# Substitutions in a minibinder designed against a VapC family toxin

The target was a type II toxin-antitoxin system VapC family toxin from Pseudomonadota.

Target sequence: MTEQAPALQLAISRLTWLEARVGPMKQKQAGLLQAYDGFFARPDLIWVELNRDVVELATAIRVRHGLRTPDALQAASCLQLGETHRFMTGDATFQRVAGLQVEYLN

Starting binder sequence: SLLENKKILTRDKGKLFSKLNVIILHKNKSKEEIREFYIDAMADFVQGYLRYEGLDMTKEEIKEVLKQ

The two are predicted to dock like this:
Amino acid sequence: MTEQAPALQLAISRLTWLEARVGPMKQKQAGLLQAYDGFFARPDLIWVELNRDVVELATAIRVRHGLRTPDALQAASCLQLGETHRFMTGDATFQRVAGLQVEYLN
Amino acid sequence: SLLENKKILTRDKGKLFSKLNVIILHKNKSKEEIREFYIDAMADFVQGYLRYEGLDMTKEEIKEVLKQ
């Protein structure tokens, strides 16, 4: 028998690996980069890889809602999981994506 | 001082939220429960970030600021 999944789970798009780390790498902020990498190393973190299903859904989201490609990939990473969710973001652009349950952080 | 540390974090927290889009998967949880789960995870990240800045705040002190 498999163990029941936790009632709350933390997931993140693989695209966030790139988007979060570019700035610290460019500015040579090794300590800040290490802080990001520490968070990304959490054993309870579910990674959503940028696979064919995510890319195909991102294409549809971009067509339907006009999001830029990175934002479409982020939204698709969440939606392709097919789970009840909350998408925590500081970017209001995501609020127009149908089916995405956005929590805007300001 | 703790007051100065809180001011620095308050200034910076919006930027940190904007850099990390995070998905919370849940089973029939309230908005408050989901937010608390998120804040707890982000407090761990923020603590590491603050140590890079030379600031030492406890996780609970950080959570207090993030909830504001």

All structures and binding effects were computed in silico rather than measured.

Candidate 1. L25Q, H26E and A41M were introduced into the starting binder, the initial template. In the binder's strand, L25 had contacted target L81 and E83, and H26 target T84 and H85; A41, in the second helix, had touched target L10. The candidate was predicted to underperform the template and was dropped. Q25 hydrogen-bonded to the target L81 backbone and M41 additionally reached target F39 and R42, but E26 lost the backbone bond to target T84 and only grazed the surface. Loosening of the strand's end may have outweighed the gains.

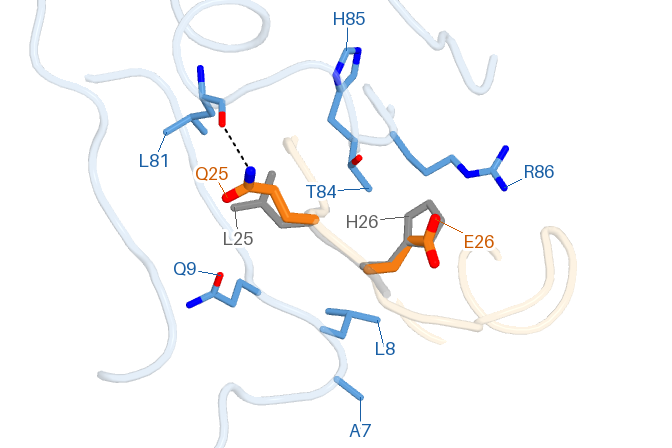
L25Q and H26E near target Q9, L81, T84 and H85, with old side chains gray, new ones orange and target residues blue. Each close-up shows one of several predicted models, with close polar atoms joined by dashes; the description keeps to bonds found in a majority of the models.

Candidate 2. I23M altered a strand residue lying against target A11, C78, L81 and F87. In the second helix, Y38M replaced a contact with target M88 and L105, and F45W one with target A35, Y36 and F39. With these substitutions, the modelled binder may well have bound less avidly. M23 kept its neighbors and gained others, M38 exchanged target L105 for E103, and W45 exchanged target A35 for F40. Poorer hydrophobic fit was plausible, but no single cause was isolated.

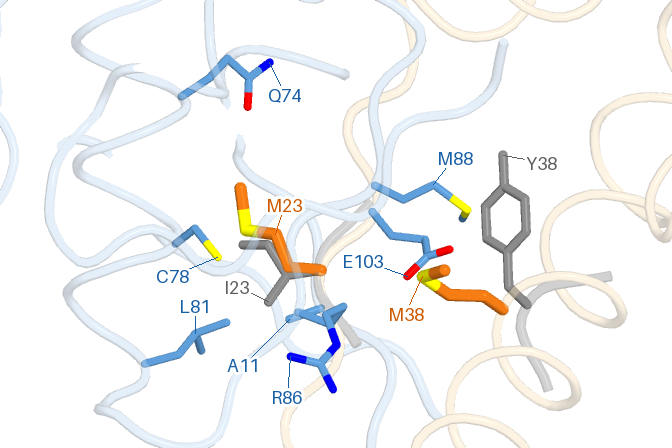
I23M and Y38M with target A11, C78, L81, M88 and E103.

Candidate 3. N21A and K27R changed the loops flanking the strand. N21 had contacted target Q74 and F87 and hydrogen-bonded to T89, while K27 had bonded to the backbone of target A5 and A7. Relative to the template, predicted binding was probably the same, and the template was kept. A21 lost the bond to target T89 but made a backbone bond to T16, and R27 preserved lysine's hydrogen bonds. The asparagine side chain appeared dispensable.

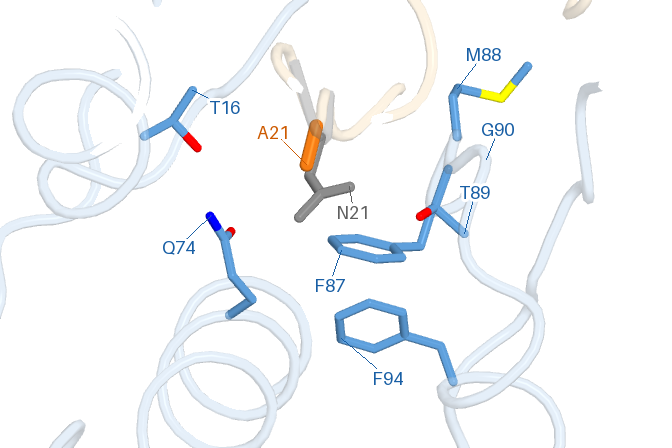
N21A with target T16, Q74, F87 and T89.

Candidate 4. I23R placed a charge among target A11, C78, L81 and F87, and Y49N shortened a second-helix residue that had touched target L32. The computed call was that binding went down. The binder settled in a different position, with R23 pairing with the backbone of target Q9 instead of A11, and N49 hydrogen-bonding to target Y36. Arginine was probably unsuited to isoleucine's largely nonpolar site.

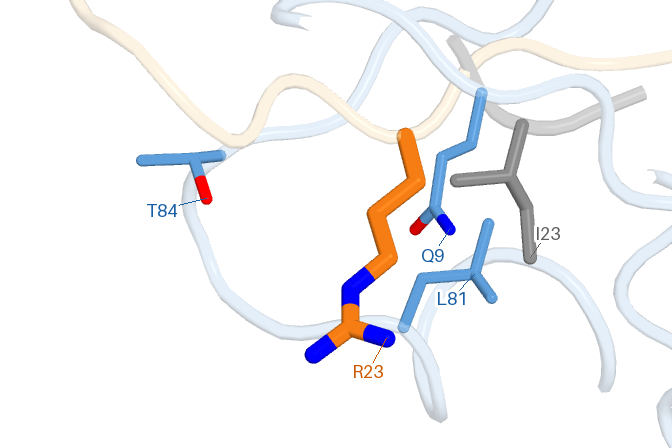
I23R with target Q9, L81 and T84, the old binder superimposed on the new pose.

Candidate 5. I24R and F45E added charges at two hydrophobic positions. I24 had paired with the backbone of target R86 and contacted M88, and F45 had rested against target A35, Y36 and F39. This candidate was predicted to fall far below the template. R24 bonded to target Q9 instead, and binder N21 and V22 took new backbone partners, suggesting that the strand had slipped out of register. E45 retained only target F39. The cost of burying either charge could have contributed.

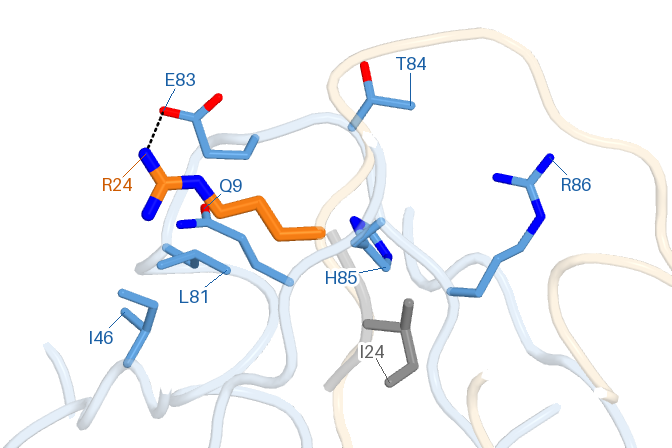
I24R with target Q9, L81, T84 and R86.

Candidate 6. I24L altered the strand residue beside target M88, and F37Y a second-helix residue covering target L8, Q9 and L10. With both, the binder was expected to bind much as before, and neither was retained. L24 kept the backbone bond to target R86 and touched L10 as well as M88, while Y37 stayed on target L8 and L10. Preserving the aliphatic side chain and the ring probably explained the tolerance.

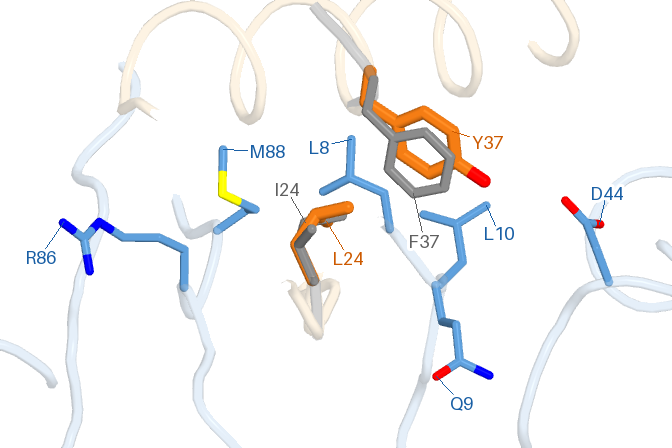
I24L and F37Y with target L8, L10, R86 and M88.

Candidate 7. F37M, Y38M and F45I removed three rings from the second helix, which had faced target L8 to L10, M88 and L105, and A35, Y36 and F39, respectively. Relative to the template, the modelled candidate probably bound worse. M37 kept its partners, but M38 again traded target L105 for E103, I45 touched only target F39, and binder Y49 left target L32. Reduced hydrophobic coverage along the helix was a likely reason.

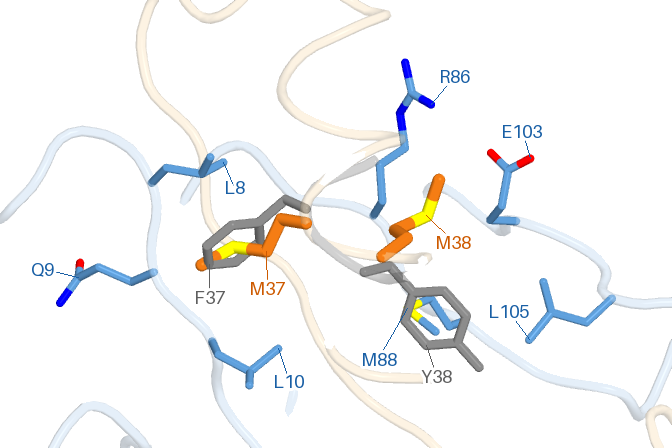
F37M and Y38M with target L8, L10, M88, E103 and L105.

Candidate 8. F17L changed a first-helix residue with no persistent target contact. It was combined with F37Y, over target L8 to L10, and Y38L, over target M88 and L105. Predicted binding was flat, so the template stood. L17 reached target L105, Y37 added a hydrogen bond to the target L10 backbone, and L38 kept both of tyrosine's partners. Position 38 thus appeared not to require a ring.

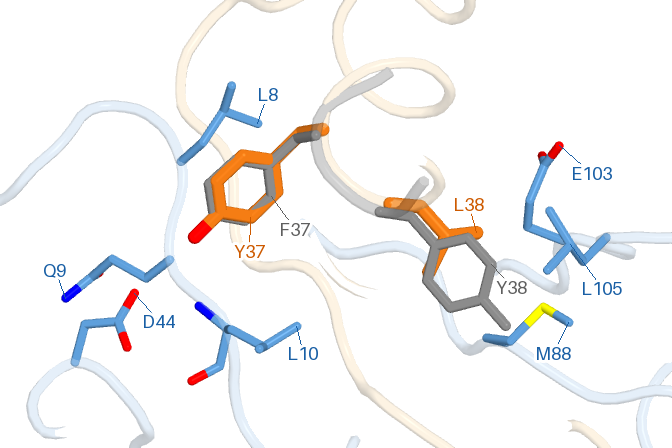
F37Y and Y38L with target L8, L10, M88 and L105.

Candidate 9. V22N and I23H made the strand more polar where V22 had touched target L10 and I23 had met target A11, C78, L81 and F87. Y52H altered a second-helix contact with target G31. The assessment predicted weaker binding than the template's. N22 and H23 kept their backbone bonds and neighbors, and H52 added target Q34. These contacts did not explain the decline, although burying polar groups among nonpolar residues may have been costly.

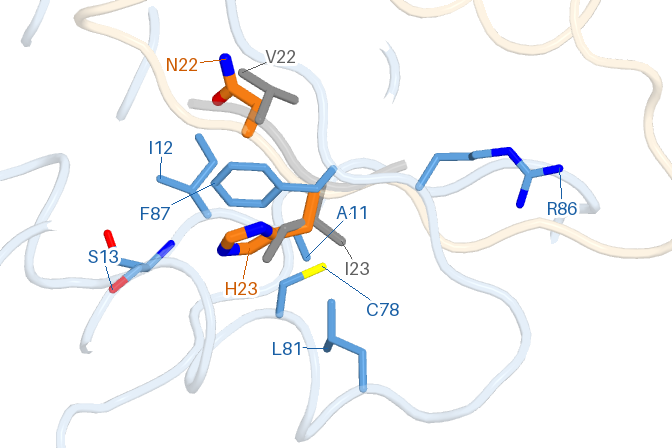
I23H and V22N with target A11, I12, C78, L81 and F87.

Candidate 10. I24V, A41N and F45V were made at residues facing target M88, target L10, and target A35, Y36 and F39, respectively. With this set, modelled binding may well have been unchanged, and the template remained. Both valines preserved their predecessors' contacts. N41 hydrogen-bonded to target R42, while binder D44 lost its salt bridge to that arginine. Smaller hydrophobic residues seemed sufficient at 24 and 45, and the polar changes may have offset each other.

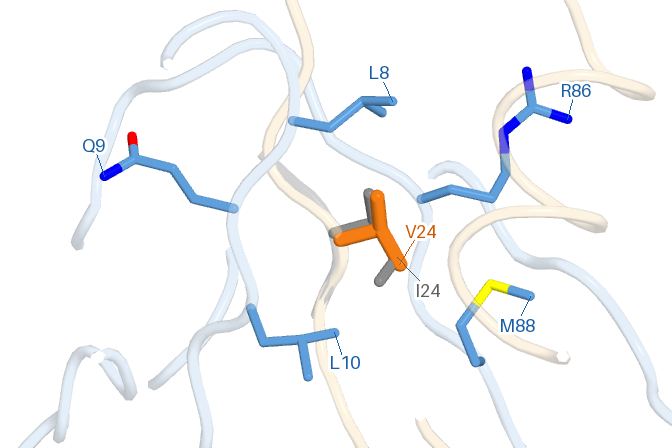
I24V with target L10, R86 and M88.

Candidate 11. F17W enlarged a residue without a lasting target contact, I24L altered the neighbor of target M88, and K29Y replaced a loop residue touching target L8. Compared with the template, binding was predicted to be worse. W17 remained unengaged, Y29 stayed on target L8, and L24 behaved as in candidate 6. That earlier tolerance pointed toward F17W or K29Y, although the contacts offered no clear mechanism.

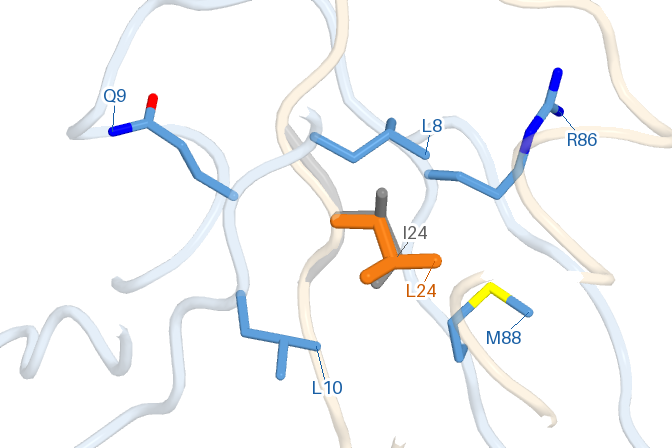
I24L with target L8, L10, R86 and M88.

Candidate 12. D44M removed the second helix's salt bridge to target R42, and F45L replaced the ring against target A35, Y36 and F39. The computed call was no change, and neither substitution was carried forward. M44 scarcely reached target R42, while L45 kept phenylalanine's partners. As in candidate 10, neither the salt bridge nor this ring appeared essential.

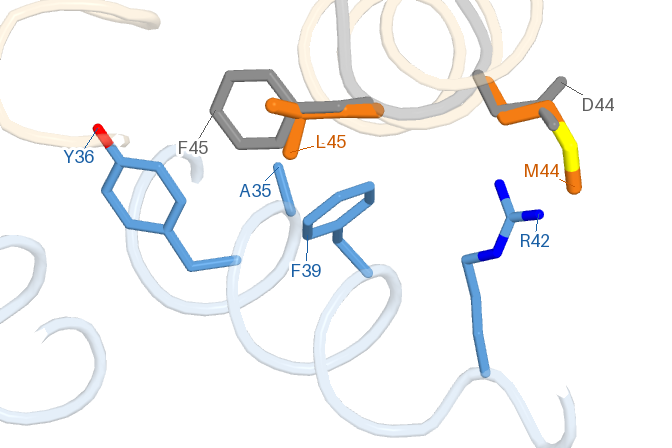
F45L and D44M with target A35, Y36, F39 and R42.

Candidate 13. F37V shortened the residue spanning target L8 to L10, and Y38F removed the hydroxyl from the one facing target M88 and L105. The candidate was predicted to perform like the template, which was kept. F38 retained both partners, suggesting that the hydroxyl mattered little. V37 touched only target L8, a loss possibly balanced by new contacts from binder S18, L20 and N21.

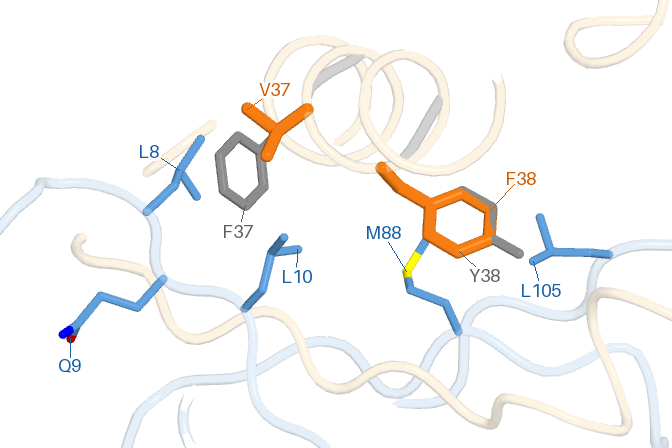
F37V and Y38F with target L8, L10, M88 and L105.

Candidate 14. I24K charged the strand position at target R86 and M88, and K27M replaced the loop residue bonded to target A5 and A7. With these, the binder was expected to bind less avidly. It adopted a different placement, in which K24 paired with target Q9 and hydrogen-bonded to L81 and T84, while M27 lost its hydrogen bonds. The resemblance to candidate 5 suggested that a long cationic side chain at 24 disturbed the strand's register.

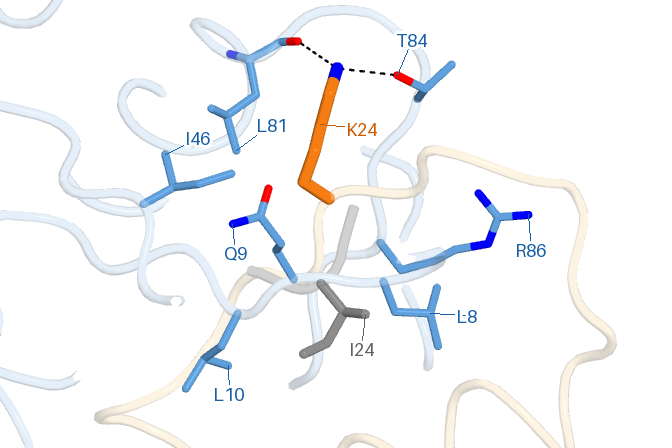
I24K with target Q9, I46, L81, T84 and R86.

Candidate 15. N21Q lengthened the residue at target Q74, F87 and T89, H26F changed the ring against target T84 and H85, and K31R altered a second-helix salt bridge to target E103. Relative to the template, the modelled candidate probably bound better, and it became the new template. Q21 kept the hydrogen bond to target T89, reached F94 and made a backbone bond to T16. F26 added target R86, and R31 maintained the salt bridge. Fuller packing at both ends of the strand may have helped, but the contributions were not separated.

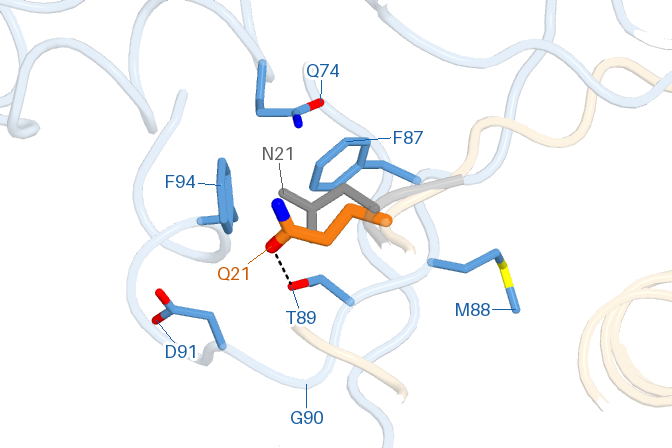
N21Q with target Q74, F87, T89 and F94.

Candidate 16. K27N, F37L and A41E were made in the new template, where K27 paired with the target A7 backbone, F37 covered target L8 to L10, and A41 only brushed target L10, F39 and R42. Predicted binding went down, and the candidate was dropped. E41 formed a salt bridge with target R42, but N27 disengaged and L37 touched only target L8. Because a similar retreat had been tolerated in candidate 13, the lost backbone bond or the added charge seemed likelier causes.

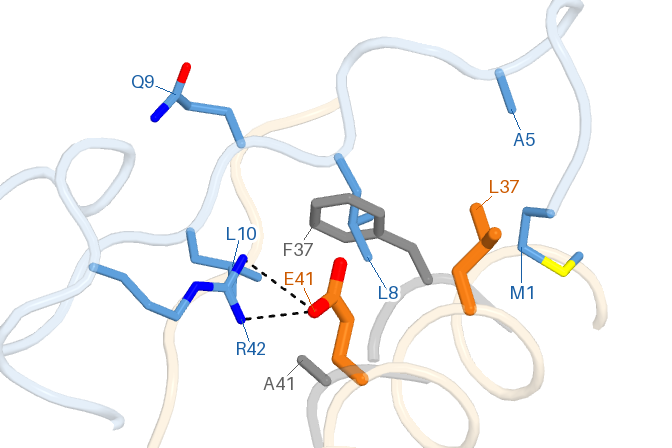
F37L and A41E with target L8, Q9, L10 and R42.

Candidate 17. K19L replaced a first-helix residue touching target Y36, and E53K reversed a second-helix charge with no sustained target contact. The candidate was predicted to outperform the template and replaced it. L19 contacted target A20 as well as Y36, and binder F17 and S18 gained hydrogen bonds to the target G90 backbone. Leucine plausibly suited this nonpolar patch better than lysine. K53 remained unengaged, although an electrostatic or structural contribution could not be excluded.

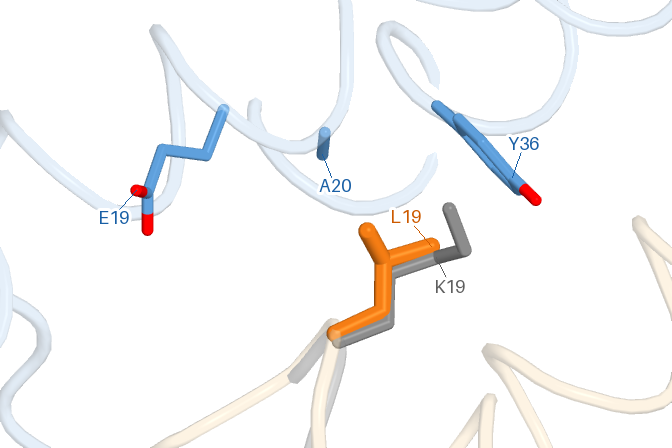
K19L with target E19, A20 and Y36.

Candidate 17 was the best design overall, carrying K19L, N21Q, H26F, K31R and E53K. Its modelled interface was of high confidence, and its predicted binding was far better than that of the starting binder.

Final binder sequence: SLLENKKILTRDKGKLFSLLQVIILFKNKSREEIREFYIDAMADFVQGYLRYKGLDMTKEEIKEVLKQ

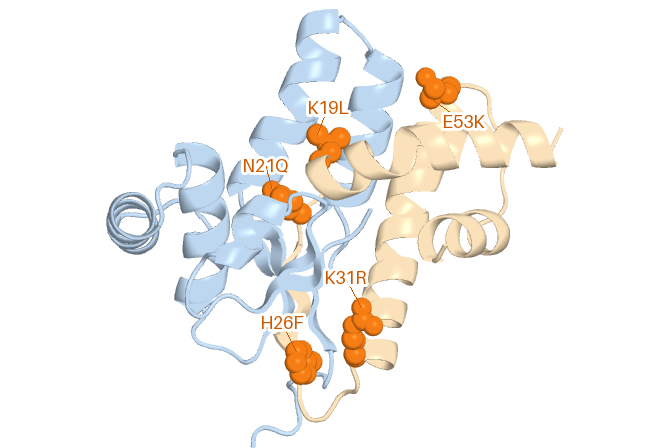
The final complex, with the target pale blue, the binder pale orange and side chains that differ from the start shown as orange spheres.

Although substitutions were always tested in groups, the predictions favored an interface built on binder residues 22 to 26, a strand paired through its backbone with target Q9 and A11 on one side and T84, R86 and M88 on the other. They favored valine at 22, isoleucine at 23 against target C78, L81 and F87, an aliphatic residue at 24, and leucine at 25. The improved designs carried phenylalanine at 26, glutamine at 21 toward target T89 and F94, and arginine at 31 opposite target E103, and the best added leucine at 19 against target A20 and Y36.

In the second helix, the predictions favored hydrophobic coverage with some freedom of size. Phenylalanine, tyrosine or valine served at 37 over target L8; tyrosine, phenylalanine or leucine at 38 over target M88 and L105; and phenylalanine, leucine or valine at 45 over target Y36 and F39. Salt bridges to target R42 showed no evident benefit. The changes to avoid, on these predictions, were charged or polar side chains in the strand, especially at 23 and 24, glutamate at 45, methionine at 38, and substitutions that cost residues 26 or 27 their backbone bonds.